Q: The target is the tellurite resistance protein TerB from Bacteroidota.

Target sequence: MQTTVLDHELKTHFLNLYFLALSDTQIDTQELEMLFKLGQERGIQKEEIEQIILQPDSTKFTIPQDTVTKIEYLYDYVTMILADGKVDEHEHLTLKKFCLKFGFDERNVPAIMQFLIEEAMNGTDKREIIEQVKQTL

Starting binder: GPPPDALLSPPERFARALRDDVRNNGNGGGAAAAYDFEDDIDEDELPEAMKSNYLARKEALDAGDKAKVKAVDKAFLEFIREKRAEKQ

Folding the sequences together gives this model.
Amino acid sequence: MQTTVLDHELKTHFLNLYFLALSDTQIDTQELEMLFKLGQERGIQKEEIEQIILQPDSTKFTIPQDTVTKIEYLYDYVTMILADGKVDEHEHLTLKKFCLKFGFDERNVPAIMQFLIEEAMNGTDKREIIEQVKQTL
Amino acid sequence: GPPPDALLSPPERFARALRDDVRNNGNGGGAAAAYDFEDDIDEDELPEAMKSNYLARKEALDAGDKAKVKAVDKAFLEFIREKRAEKQ
Repeated sequence: MQTTVLDHELKTHFLNLYFLALSDTQIDTQELEMLFKLGQERGIQKEEIEQIILQPDSTKFTIPQDTVTKIEYLYDYVTMILADGKVDEHEHLTLKKFCLKFGFDERNVPAIMQFLIEEAMNGTDKREIIEQVKQTL
Repeated sequence: GPPPDALLSPPERFARALRDDVRNNGNGGGAAAAYDFEDDIDEDELPEAMKSNYLARKEALDAGDKAKVKAVDKAFLEFIREKRAEKQ
């Protein structure tokens, strides 16, 4: 079976990242550079990310279903938000909305956000976060 | 039952949140909402605004027009702000 859901999940993820880059009151090259860096880490060319942004109708907007993938994507969002070193109130609310859209129980969202923000502020490698999630599950 | 949050460290609360998510996924998404990009903005409207922003921003960057880049990005932020206010 073709994993089309993963393709749309990833396209949706990059649209979410672009939205986050645009949601800052100071949009500059740093946030777009982070977007493209996150793509490069996955072997996705800048031109492919550009096509995702330029052809949104080709994307079925899809949330990740796997808990590990949810955390991986949320950590990318936190990393994008922290590009300038802090999380303002609008960014905190946007991150909360993504947690809820991913299906986390509202009662657990503060714990998820607190942990991921603290780890990102400490510079924790995403692979370490993913490993911890896998060991917990 | 499980211990109250006050007795758990941040990593322990995170671990419980993950286990609860796995359990809830097994329930088949009873009240899961359909995905949309932004609650306050129509599903088609936000992606088109982001596309328009990217195109206008790239054109301004290629021309070396930094003031236009700022204007394009400010217009997108005003669009978002106005849509959020309409929900009020």

All structures and binding effects here are computed predictions that only experiments could confirm.

What does D20H/F37Y/Y54S/F76W do to the binder?

A: Predicted binding is much weaker. In the starting design, binder D20 hydrogen-bonds to target N108, F37 and F76 cover hydrophobic residues such as target L15 and F19, and Y54 lies against target Y18 while bonding to E50. The mutant cannot be placed reliably, so its contacts offer no explanation. The start remains the baseline.

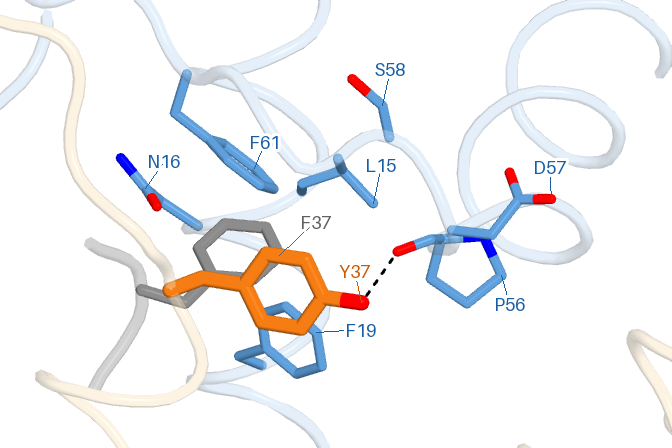
F37Y near target L15, N16, F19 and F61, with the old side chain gray, the new one orange and target residues blue. Here and below, any dashes link polar atoms that lie close in one sampled model; some don't hold up in repeat predictions, and the text doesn't count them.

Q: What about F37M/L46E?

A: This pair weakens predicted binding. In the binder's loop, M37 keeps target F61 but gives up L15 and N16, while E46 in helix 2 leaves target F19. A carboxylate is probably a poor substitute for leucine beside that ring, though either mutation could be responsible.

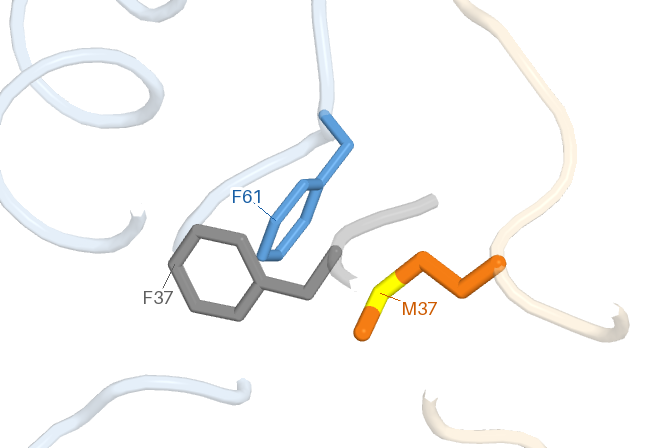
F37M beside target F61, with the old binder laid onto the new pose.

Q: How does F14M/P47I/F76N fare?

A: Predicted binding is about the same, so the baseline stays. In helix 1, M14 retains target I112 and F115 but loses I71, L116 and V133. Binder I47 meets target P56 and F61 as proline did, and N76 keeps target L22. New contacts, including a hydrogen bond from binder R16 to target N108, may offset the losses.

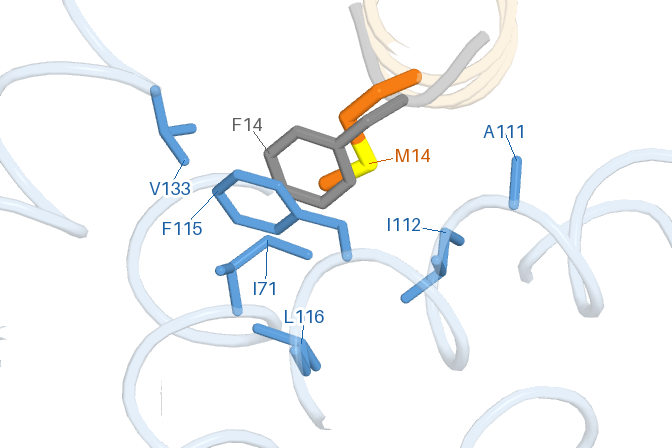
F14M among target I71, I112, F115, L116 and V133.

Q: And E38D/P47M/F76Y/I80K?

A: Predicted binding is stronger, and this mutant becomes the baseline. In helix 3, I80 only grazed target F19, whereas K80 donates a hydrogen bond to the backbone of target L22, which Y76 also touches. Loop residue 38 trades a salt bridge with target K97 for contact with F19, and M47 rests on target P56 and F61. The new bond may help, but no mutation is isolated.

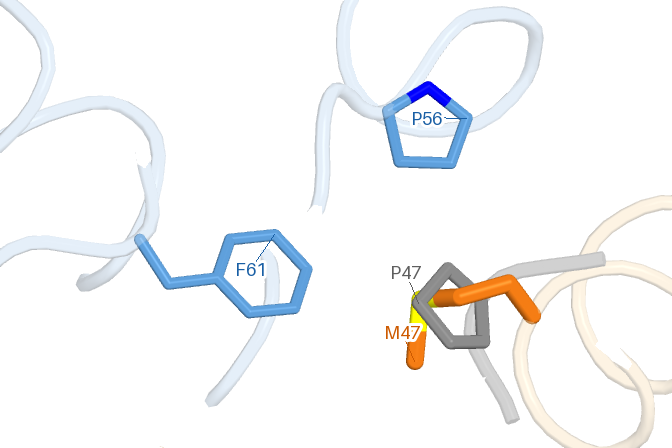
P47M beside target P56 and F61.

Q: What happens with Y76Q/K80L?

A: The mutant is predicted to bind more weakly. Binder Q76 still touches target L22, but the leucine side chain at 80 cannot bond to that residue's backbone and only brushes the surface. Losing both the bond and the neighboring ring may loosen helix 3.

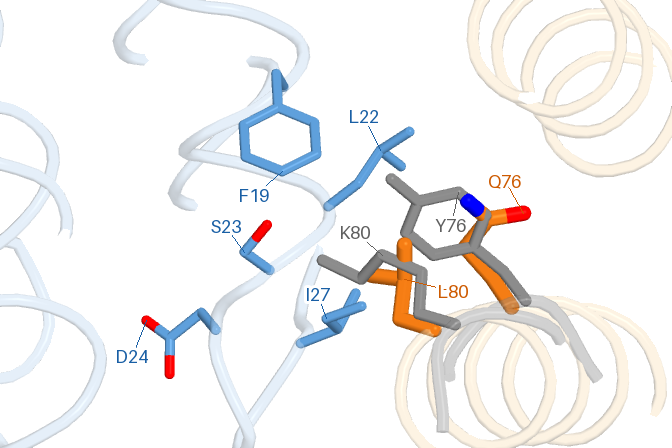
K80L and Y76Q near target F19, L22, S23, D24 and I27.

Q: What does A15L/L18S do in helix 1?

A: It leaves predicted binding essentially unchanged and is not kept. The small, polar S18 largely withdraws from target I71, V133 and T136, while L15 reaches target Q132 and T136. The added leucine may compensate for the one removed.

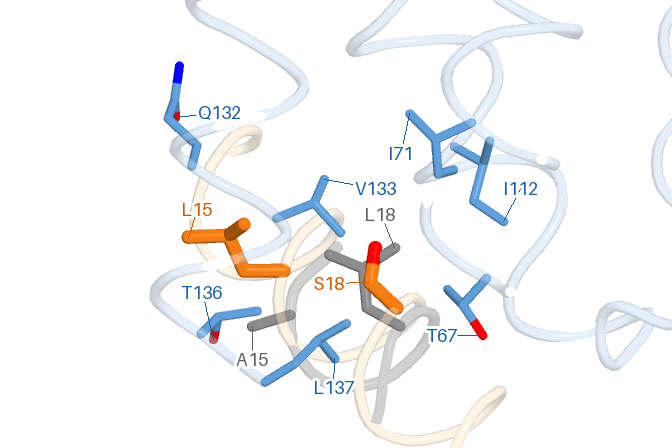
L18S and A15L near target I71, Q132, V133 and T136.

Q: How about D20V/N53P?

A: Predicted binding is far weaker, and no reliable pose emerges. Valine cannot reproduce binder D20's salt bridge to target R107 or its hydrogen bond to N108. Proline removes binder N53's bond to target Y18 and, lacking a backbone NH, may distort helix 2.

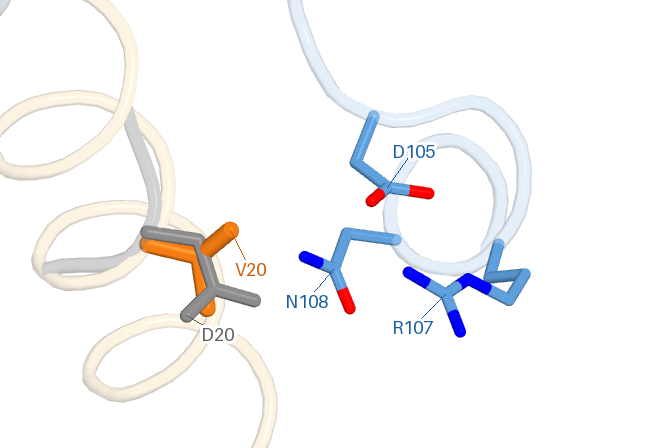
D20V near target D105, R107 and N108.

Q: What comes of R19P/L46V?

A: Weaker binding is predicted. Binder V46 keeps target F19, but P19 merely touches target T136, whose backbone the arginine hydrogen-bonded. Nearby, binder D20 and D21 lose their bonds to target N108 and T67, suggesting that proline disturbs how helix 1 sits.

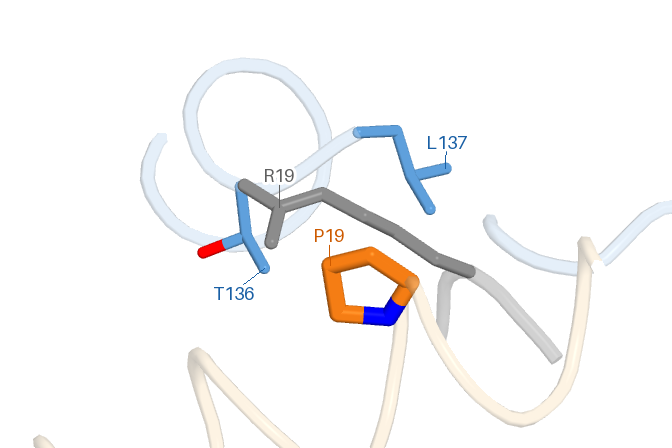
R19P beside target T136 and L137.

Q: And K51E/L55P, in helix 2?

A: Predicted binding becomes much weaker. Both original side chains lean on target L54, and neither replacement holds a steady contact. The binder shifts, and its Y35 loses target T12, N16 and I63. Proline strain in the helix, the charge reversal or both could be the cause.

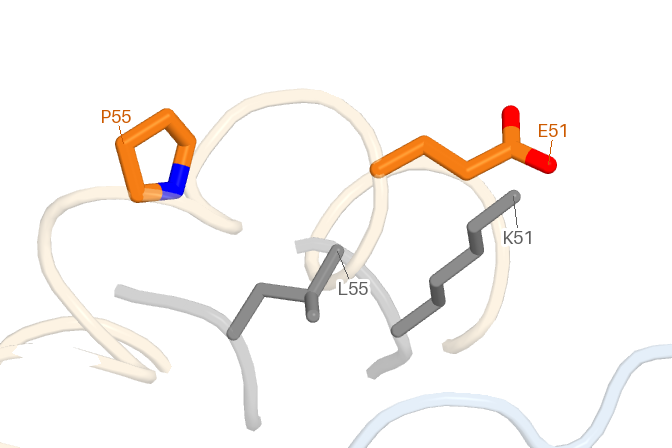
K51E and L55P, with the old binder laid onto the new pose and no target residue close enough to draw.

Q: What is the effect of D38M/K51F?

A: This mutant's predicted binding is far weaker. Binder F51 still meets target L54, but M38 loses target F19, and the backbone bond from binder D36 to target K101 disappears. An unsettled loop is one possibility, although helix 1 also loses contacts.

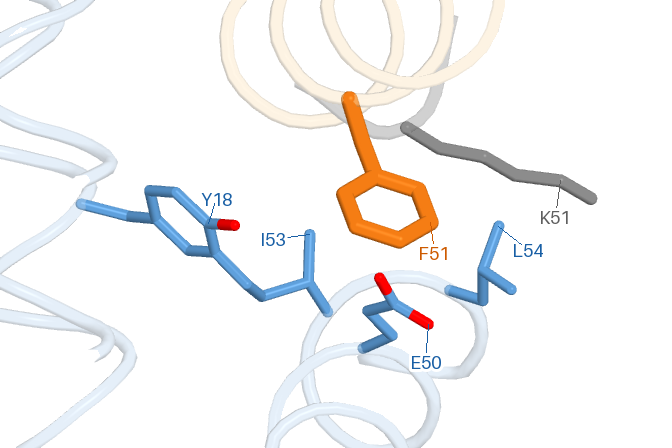
K51F near target Y18, E50, I53 and L54, with the old binder laid onto the new pose.

Q: How does D5V/M50K/K51T/R84L compare with the baseline?

A: Binding is predicted to be much weaker. Binder M50 nestles against target Y18, F19 and L22, whereas K50 only skims target P56 in a shifted pose. The other new residues make no lasting contact. Burying a charge in that hydrophobic patch would be costly, which makes M50K a plausible but unproven cause.

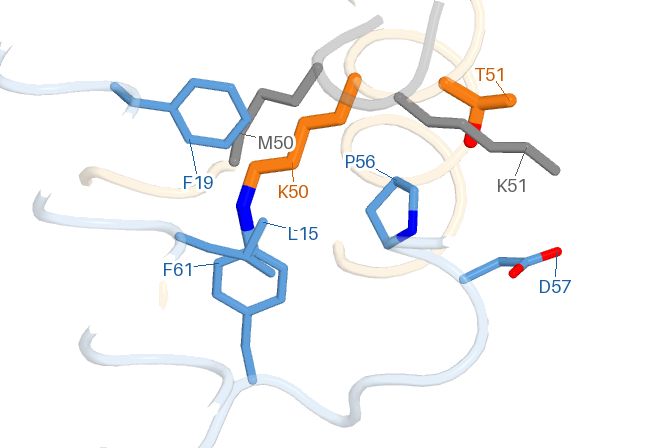
M50K and K51T near target L15, F19, P56 and F61, with the old binder laid onto the new pose.

Q: What about L18V/Y54V/L55V?

A: These make predicted binding far weaker. Binder V54 keeps hydrophobic contacts but lacks the hydroxyl that bonded to target E50. V55 scarcely reaches target L54, and V18 exchanges target I71 for L137. Valine is short and poorly suited to helices, so both reach and helix stability may suffer.

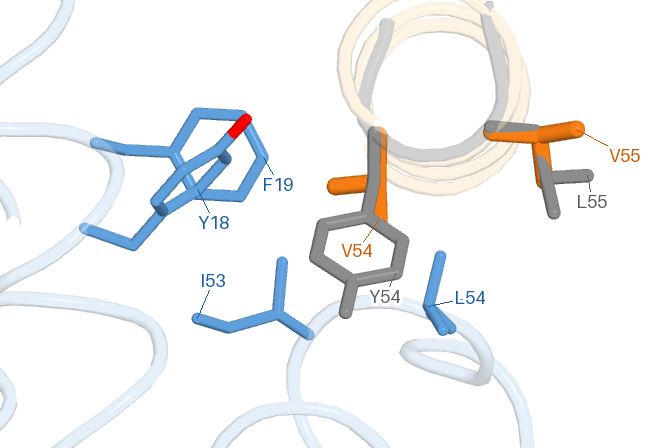
Y54V and L55V near target Y18, F19, I53 and L54, with the old binder laid onto the new pose.

Q: What does D36N/N53Y/K74E do?

A: It strengthens predicted binding and becomes the baseline. Binder Y53 gives up asparagine's hydrogen bond to target Y18 and lies against L22 and I27, nonpolar side chains that suit an aromatic ring. Binder N36 loses the salt bridge to target K101 but keeps the backbone bond, and position 74 stays off the interface. The ring is a likely contributor, though it is not tested alone.

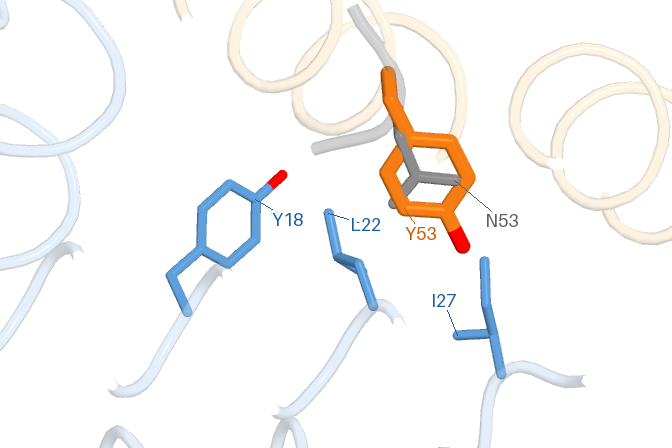
N53Y beside target Y18, L22 and I27.

Q: And G1N/E43Q/K58D/K80L?

A: Predicted binding holds roughly level, and the baseline stays. The salt bridges from binder K58 to target E50 and from K80 to target D24 vanish, as does K80's bond to target L22. Binder Q43 eases off target F61, and position 1 makes no steady contact. The contacts don't explain this tolerance, though exposed salt bridges often contribute little.

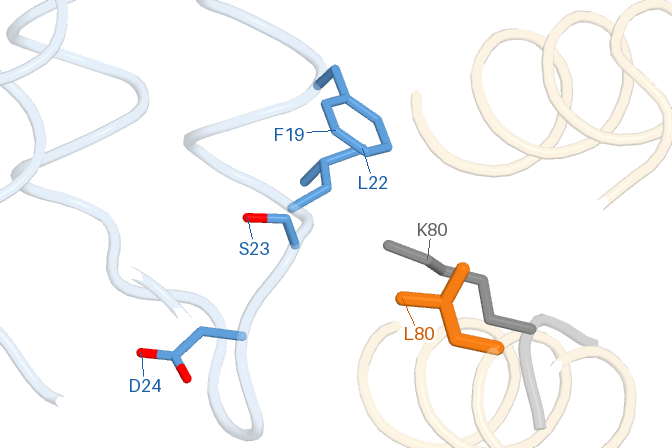
K80L near target F19, L22, S23 and D24.

Q: How does E43M/M50I/L77Q turn out?

A: Predicted binding is weaker. Binder I50 keeps target L22 but loses Y18 and F19. The pose changes, with Q77 moving from the target's D24–I27 loop to D28 and T29, and M43 from target F61 to S23. Branched isoleucine may fit less well than flexible methionine, but the rearrangement obscures the cause.

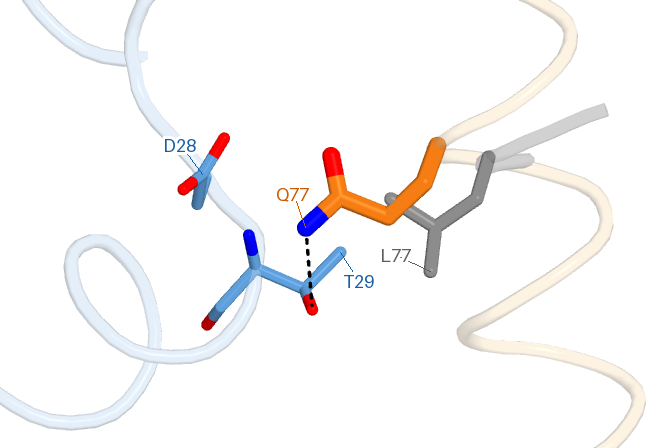
L77Q beside target D28 and T29, with the old binder laid onto the new pose.

Q: What happens with E43Q/D73A?

A: Stronger binding is predicted, so both mutations join the baseline. In helix 3, A73 touches target I27 as aspartate did, and binder Y76 now reaches it too. Binder Q43 only grazes target F61. Each mutation removes a negative charge beside a hydrophobic target residue, which may make those surfaces easier to bury.

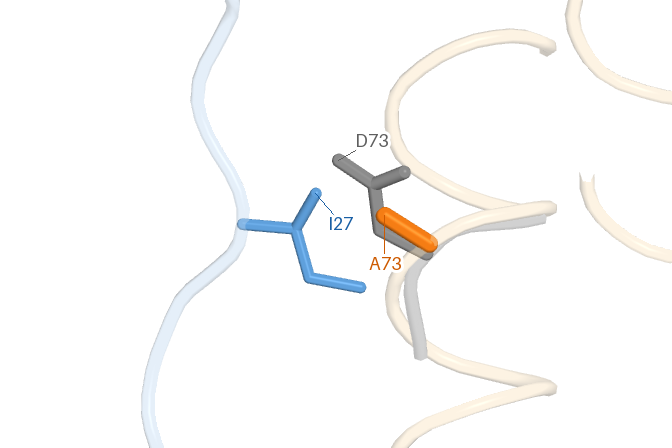
D73A beside target I27.

Q: What about D21F/Y54M/Y76T?

A: Predicted binding is much weaker. Binder F21 stays against target T67 and K70 but forfeits the hydrogen bond and salt bridge to them. M54 loses target F36 and the bond to E50, while T76 leaves target L22 and hardly reaches I27. The remaining nonpolar contact apparently cannot make up for these losses.

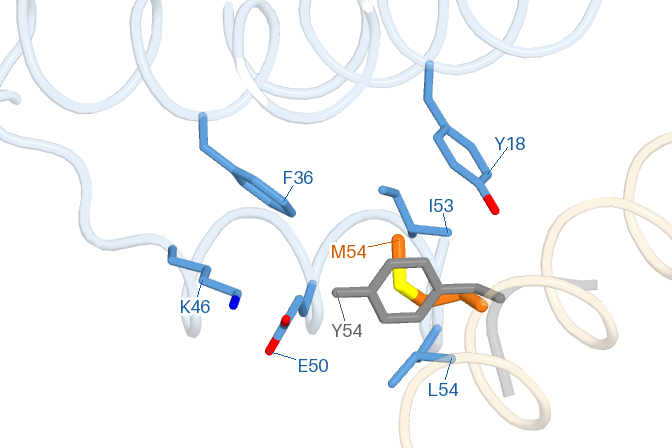
Y54M among target Y18, F36, E50, I53 and L54.

Q: And R16Q/L18K/D38F?

A: That combination gives weaker predicted binding. Binder K18 touches target T67 and L137 but abandons I71, V133 and T136, perhaps because its charge is unwelcome on that largely nonpolar surface. F38 keeps target F19, and position 16 had little contact to lose.

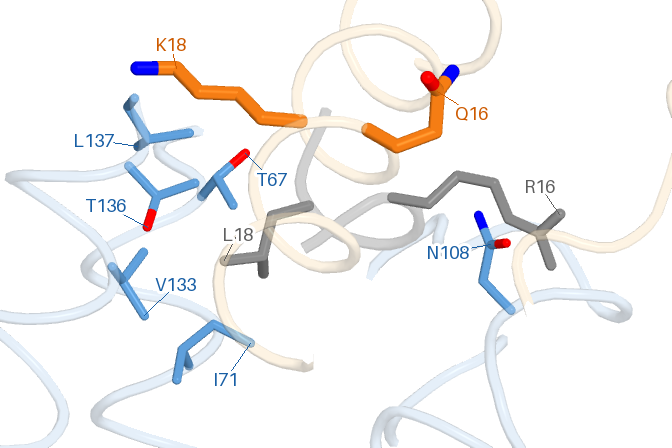
L18K and R16Q near target T67, I71, N108, V133, T136 and L137.

Q: Which design comes out best overall?

A: The one carrying D36N/E38D/E43Q/P47M/N53Y/D73A/K74E/F76Y/I80K, whose predicted binding is far stronger than the starting design's.

Final binder: GPPPDALLSPPERFARALRDDVRNNGNGGGAAAAYNFDDDIDQDELMEAMKSYYLARKEALDAGDKAKVKAVAEAYLEFKREKRAEKQ

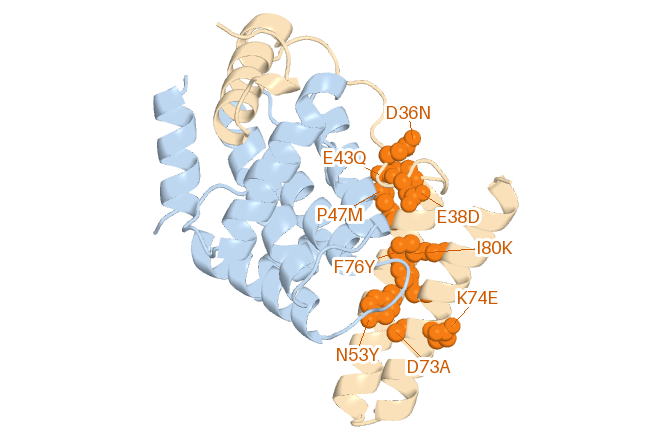
The final complex, with the target pale blue, the binder pale orange and side chains that differ from the start as orange spheres.

Q: What does this target want from a binder?

A: The predictions favor hydrophobic cover edged with specific polar bonds, although grouped mutations make each position's preference an inference. In helix 1, binder F14 and L18 cover the surface around target I71 and V133, while aspartates at 20 and 21 pair with target R107 and K70. In the loop, aromatic Y35 and F37 lie against target F61 and engage N16.

In helix 2, the favored residues are methionine at 50 against target Y18, F19 and L22, tyrosine at 54 bonding to target E50, and leucines at 46 and 55. Around target L22 and I27, uncharged side chains appear to suit: tyrosines at 53 and 76, alanine at 73 and leucine at 77.

There is some latitude, since the lysines at 58 and 80 can be replaced in one combination, and serine at 18 is tolerated alongside leucine at 15. The predictions argue against prolines at helical positions 19, 53 and 55, charges at 18, 46 and 50, and giving up the polar bonds of binder D20, D21 and Y54.